Side-chain replacements in a nanobody directed at a Thermus AbiEi domain protein

A phenylalanine in a loop of the target, surrounded in the model by nanobody side chains, is the most distinctive residue of this site. The target is an AbiEi antitoxin C-terminal domain-containing protein from Thermus. No binding measurements enter this account, and every structure and outcome is a prediction.

Target sequence: MSRHEKERELYRMALAQGGVFTLDQARRYGIDRKGASYRVRTGLWERLARGIYRLSFAPLSQDEDLVRIALWASSYRGLVAFSHETALALHGLSDLLPDRYHLTVPRGFSRKPRWQVVLHRRDLAPADTEERPDYRVTTPLRTLLDVAETSRVPEEQLWLAVHQALDRGLVSQKRLEAALPGLSVRARARLLRALRSHALGAVSA

Starting nanobody (VHH): QLQLVESGGGLVQAGGSMRLSCAASRNIGGFNMGWHRQAPGKQRELVAKIDDTRTEYADSVKGRFTISRDNTKNTVYLQMNSLKVEDTAVYYCAAMHFLLYDWYWGQGTQVTVSS

Numbering runs sequentially along each chain and follows no antibody scheme. The phenylalanine is target F57, which lies against binder H36, K49, A94 and M96. The binder's CDR3 also reaches the target helix carrying R8, Y11 and R12 and the target loop around L97, while CDR2 lies along target L60. Each trial makes two replacements in the parent, the best design so far.

(1) N27→P and G34→H, both in CDR1, bring a large predicted loss. In the parent, N27 only grazes target D99, and G34 only grazes target F57. The variant cannot be placed reliably on the target, so any explanation is an inference: histidine may need room that glycine does not, or proline may distort the loop. The parent is retained.

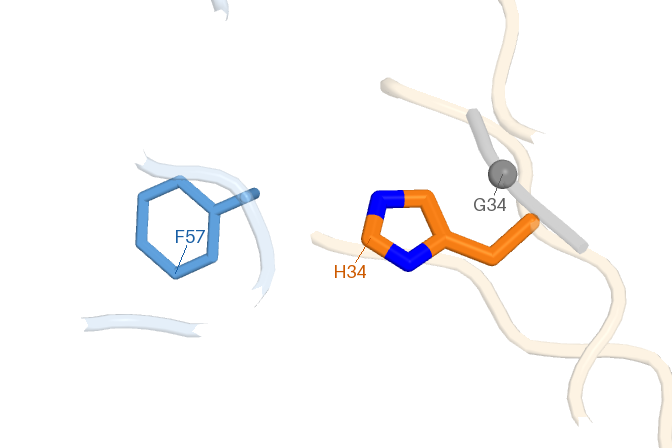
G34→H beside target F57, with the old side chain in gray, the new one in orange and the target in blue. The close-ups each come from a single predicted structure, whose polar contacts are dashed; some don't hold up in repeat predictions, and the text doesn't count them.

(2) With L99→H and Y104→H in CDR3, computed binding goes down sharply. Binder L99 rests against target L66 and T86, while Y104 makes marginal contact with target L97. No dependable pose emerges for the variant. A polar imidazole plausibly suits the leucine's largely nonpolar surroundings poorly, although either replacement could be responsible. Neither is kept.

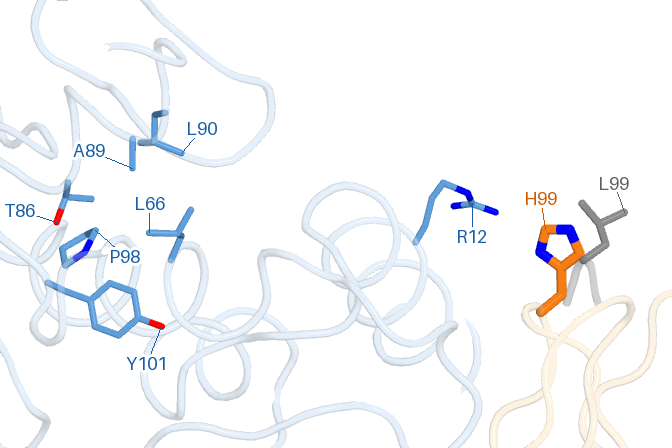
L99→H among target residues including L66, T86, A89 and L90.

(3) The CDR3 pair L100→Y and D102→L is expected to reduce affinity greatly. Binder L100 lies against target R8 and A89 and hydrogen-bonds to R8 through its backbone. Binder D102 forms a salt bridge with the same arginine and a hydrogen bond with target H4. The variant's placement is uncertain, but a leucine side chain can supply neither interaction of the aspartate. The parent stands.

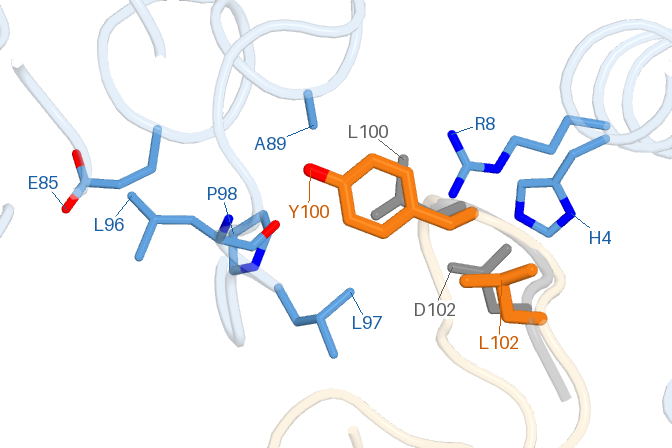
L100→Y and D102→L laid onto the parent's pose, near target H4, R8 and A89.

(4) F31→Y in CDR1 with D102→T in CDR3 comes out far behind in the prediction. In the parent, F31 contacts target L97, and D102 engages target H4 and R8. The variant has no reliable pose and is discarded. Threonine is polar but uncharged, so loss of the salt bridge is a likely cause, though the new tyrosine hydroxyl may also contribute.

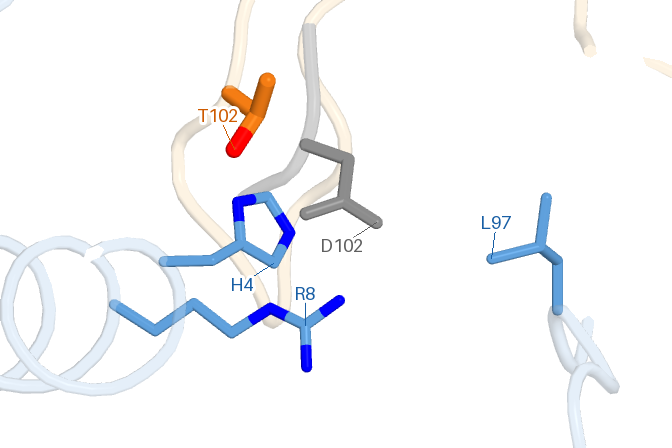
D102→T superimposed on the parent's pose, with target H4, R8 and L97.

(5) With F98→N and Y104→F in CDR3, the design is predicted to bind more tightly. Binder F98 lies against target D99, R100 and Y101, whereas N98 only brushes target Q62, D65 and Y101. F104 settles against target L97, which the tyrosine hardly reaches. Elsewhere, binder R26 gains a hydrogen bond to the target L97 backbone, and binder N27 and D102 meet target D99 and L97, respectively. Binder H97 stops packing against target P98, and binder L99 leaves target T86. Better coverage of target L97 may outweigh these losses. This variant becomes the parent.

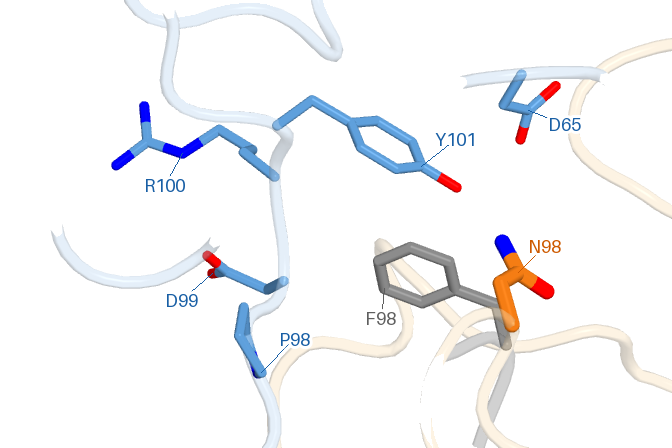
F98→N with target D65, D99, R100 and Y101.

(6) Y101→I and W103→L in CDR3 give a large predicted loss. Binder Y101 spans target Y11, R12, L15 and Q62, whereas isoleucine reaches only R8 and Y11. L103 keeps the tryptophan's contact with target L44 and adds target F57. Although some contacts appear elsewhere, the branched isoleucine may cover the target helix less well than a flat ring. The pair is dropped.

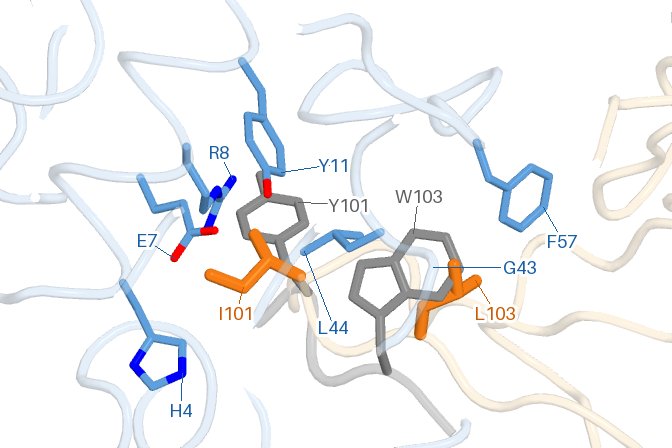
Y101→I and W103→L with target R8, Y11, L44 and F57.

(7) After R26→G in CDR1 and R54→N in CDR2, computed binding goes down steeply. In the parent, R26 hydrogen-bonds to the backbone of target L97, and R54 forms a salt bridge with target E64. The variant cannot be positioned with confidence. Removing two positive charges near acidic parts of the target may be the cause, and both arginines stay.

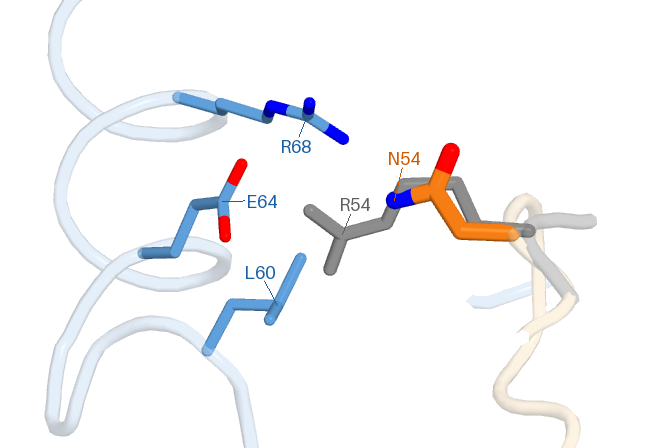
R54→N laid onto the parent's pose, near target L60, E64 and R68.

(8) The CDR3 variant with Y101→F and F104→L is predicted to bind much more weakly. The parent's Y101 covers the helix around target Y11, and its F104 rests on target L97. Without a trustworthy pose, the effect of losing the hydroxyl at one position cannot be separated from that of losing the ring at the other. The parent is unchanged.

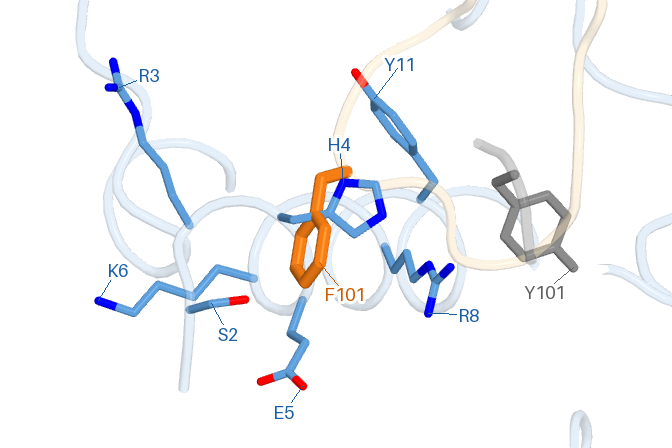
Y101→F superimposed on the parent's pose, near target H4, R8 and Y11.

(9) M96→V and W103→Y in CDR3 leave computed binding about the same. Valine preserves the methionine's contact with target F57 and adds target P59. Tyrosine keeps the tryptophan's contact with target L44, reaches target Y11 and F57, and hydrogen-bonds to the F57 backbone. These extra contacts bring no evident advantage, and the parent is retained.

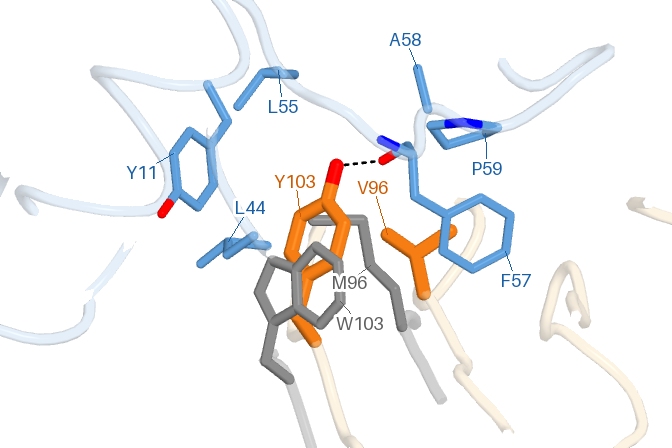
W103→Y and M96→V with target Y11, L44, F57 and P59.

(10) Y101→F with D102→E, both in CDR3, comes out behind in the prediction. F101 still meets target Y11, R12 and L15 but loses the tyrosine's contact with target Q62. E102 reproduces the aspartate's interactions with target H4, R8 and L97. Such similar contacts explain little, although the longer, more flexible glutamate may cost more to hold in place. The variant is set aside.

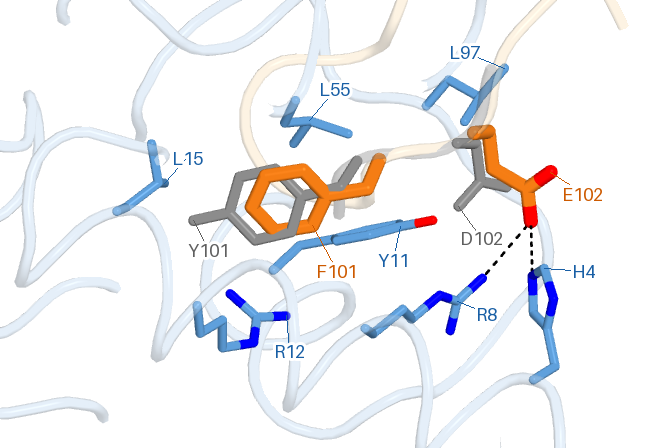
Y101→F and D102→E with target H4, R8, Y11, R12 and L15.

(11) R26→Y and N32→W in CDR1 are expected to reduce affinity substantially. The first removes the arginine that bonds to the target L97 backbone. The second puts a bulky indole where asparagine only skims target F57 and P59. Crowding or the missing hydrogen bond could account for the result, but there is no reliable pose to check. Neither replacement is kept.

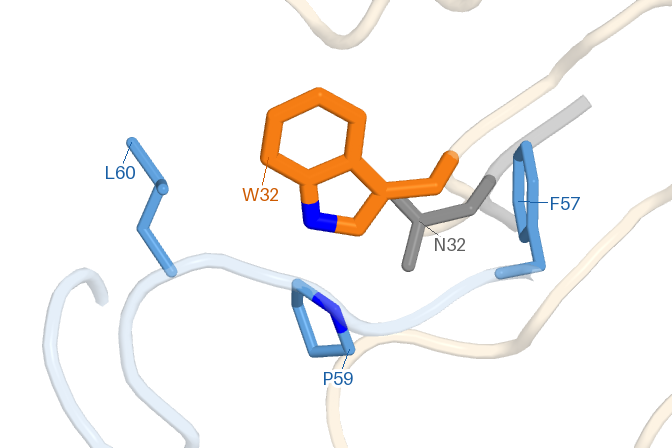
N32→W beside target F57, P59 and L60.

(12) A large predicted loss follows H97→Y and L99→Y in CDR3. Binder H97 lies on target L97 and hydrogen-bonds to the backbone of target P98, while binder L99 sits against target L66 and Y101. The variant's position is unresolved. Two larger rings may not fit this closely engaged stretch of the loop, and the parent stands.

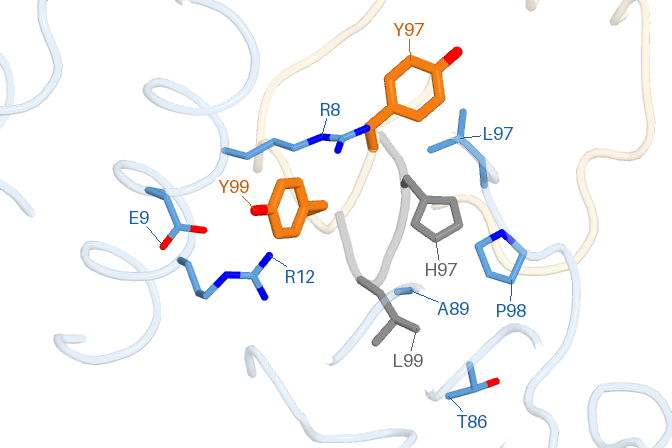
L99→Y and H97→Y laid onto the parent's pose, near target R12, T86, L97 and P98.

(13) With G29→N in CDR1 and E56→V in CDR2, predicted affinity is essentially unchanged. Both original residues make only glancing contact, whereas N29 rests against target D99 and V56 against target L60. Binder N32 and W105 also gain contacts with target F57 and L44, respectively. The two positions appear to tolerate these replacements, which are not carried forward.

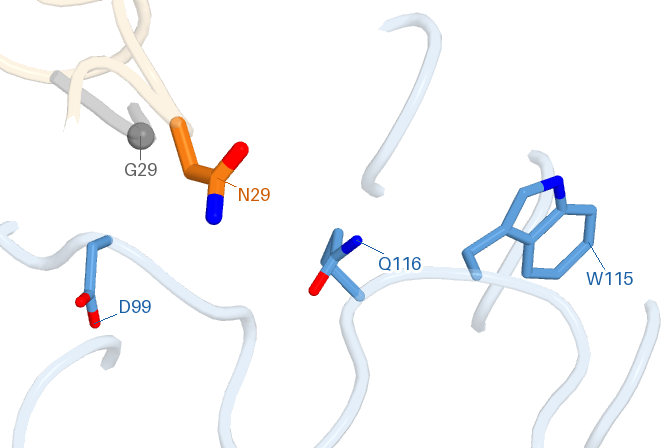
G29→N with target D99, W115 and Q116.

(14) R26→Y in CDR1 with D102→V in CDR3 is predicted to bind far more weakly. In the parent, R26 bonds to the target L97 backbone, and D102 engages target H4, R8 and L97. Valine cannot form the salt bridge, and the variant finds no dependable pose. The result agrees with earlier losses involving each position without showing which matters more. The parent is retained.

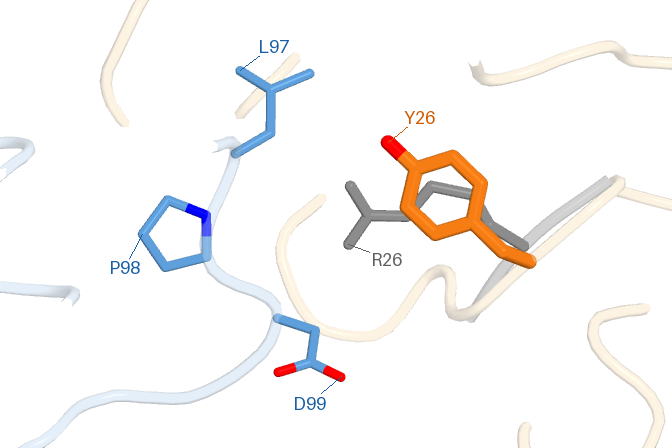
R26→Y superimposed on the parent's pose, with target L97, P98 and D99.

(15) With Y101→F and W103→V in CDR3, computed binding goes up. F101 keeps the tyrosine's contacts with target Y11, R12, L15 and Q62 and adds target R8 and P59. V103 touches target L44, as the tryptophan does. In the binder framework, H36 gains packing and a hydrogen bond to the backbone at target G43, and Q43 meets target R41. Because Y101→F also appears in the losses of trials 8 and 10, its effect may depend on its partner, with the small valine perhaps letting the loop and framework settle closer. This variant becomes the parent.

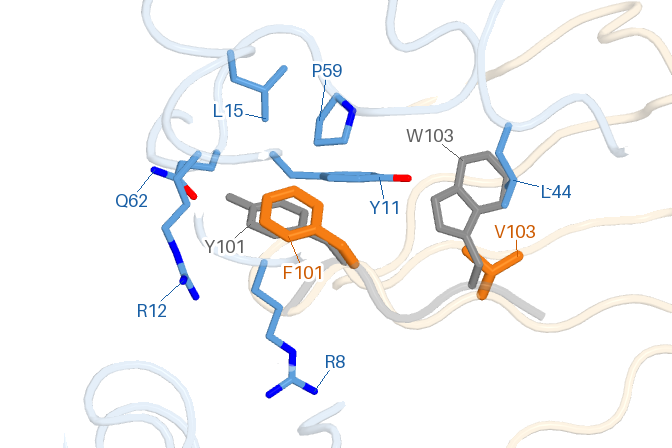
Y101→F and W103→V with target R8, Y11, R12, L15, L44, P59 and Q62.

(16) R26→F in CDR1 and T53→D in CDR2 give a predicted loss. The parent's R26 now has a salt bridge with target D99 as well as its bond to the target L97 backbone, whereas phenylalanine merely grazes D99. D53 turns the threonine's contact with target R68 into a salt bridge, which apparently does not compensate. The pair is dropped.

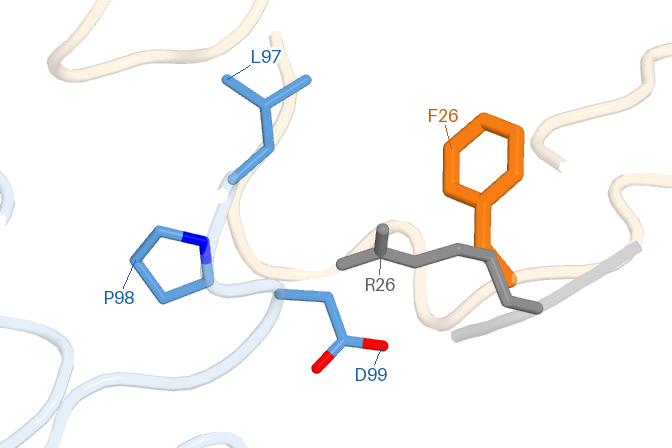
R26→F beside target L97, P98 and D99.

(17) N98→T and D102→T in CDR3 come out far behind in the prediction. Binder position 98 trades a hydrogen bond with target D65 for contact with target P59 and a bond from its backbone to target Q62. T102 loses the salt bridge with target R8 and scarcely reaches target L97, and the backbone bond from binder L100 to R8 also disappears. Releasing this arginine is the likeliest cause. The parent is unchanged.

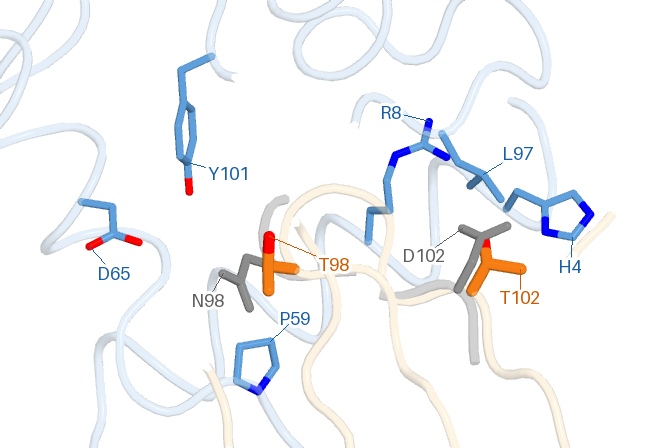
N98→T and D102→T with target H4, R8, P59, D65 and L97.

(18) R54→E in CDR2 and L99→I in CDR3 are expected to reduce affinity sharply. R54 lies against target L60, whereas glutamate holds no stable contact and may be repelled by nearby target E64. Isoleucine keeps the contact with target Y101 but shifts from target L66 to A89 and L90, and the leucine's backbone bond to target R12 is lost. Either charge or shape could be responsible, and neither replacement is kept.

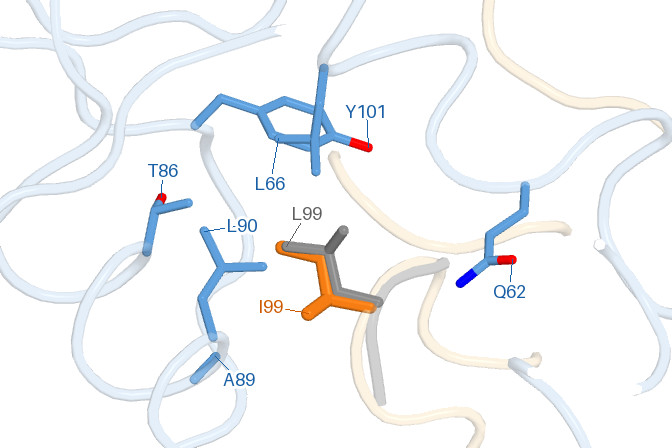
L99→I among target L66, A89, L90 and Y101.

The best design overall is that of trial 15, carrying F98→N, Y101→F, W103→V and Y104→F. It is predicted to bind far more tightly than the starting nanobody, although its interface is modelled with only moderate confidence.

Final sequence: QLQLVESGGGLVQAGGSMRLSCAASRNIGGFNMGWHRQAPGKQRELVAKIDDTRTEYADSVKGRFTISRDNTKNTVYLQMNSLKVEDTAVYYCAAMHNLLFDVFWGQGTQVTVSS

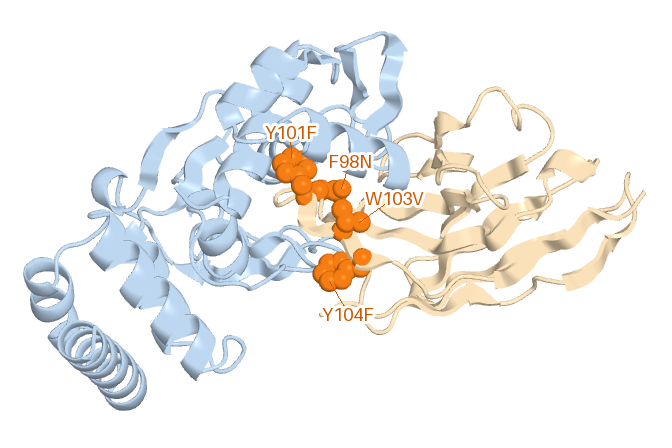
The whole final complex, with the target in pale blue, the binder in pale orange and side chains that differ from the start as orange spheres.

Since all replacements come in pairs, preferences at single positions remain inferences. The predictions favor an interface carried mainly by CDR3. Aspartate at binder position 102 pairs with target R8, supported by the backbone of binder L100, and an aromatic ring at 101 covers the helix around target Y11. The best combination has phenylalanine there and valine at 103, against target L44. Binder H97 and F104 cover target L97, binder N98 hydrogen-bonds to target D65, and binder L99 fits against target L66 and Y101. Binder H36, K49, A94 and M96 enclose target F57, while arginines at binder positions 26 and 54 reach target D99 and L60, respectively.

The predictions most consistently disfavor removing the negative charge at binder position 102: every such variant shows a large loss, and even the glutamate variant falls behind. They also argue against replacing either arginine, exchanging binder L99 for histidine, tyrosine or isoleucine, and adding bulk at binder positions 32 or 34 beside target F57. Extra contacts alone do not ensure a predicted gain, and the favored designs adjust the packing of CDR3 while keeping the salt bridge to target R8 intact.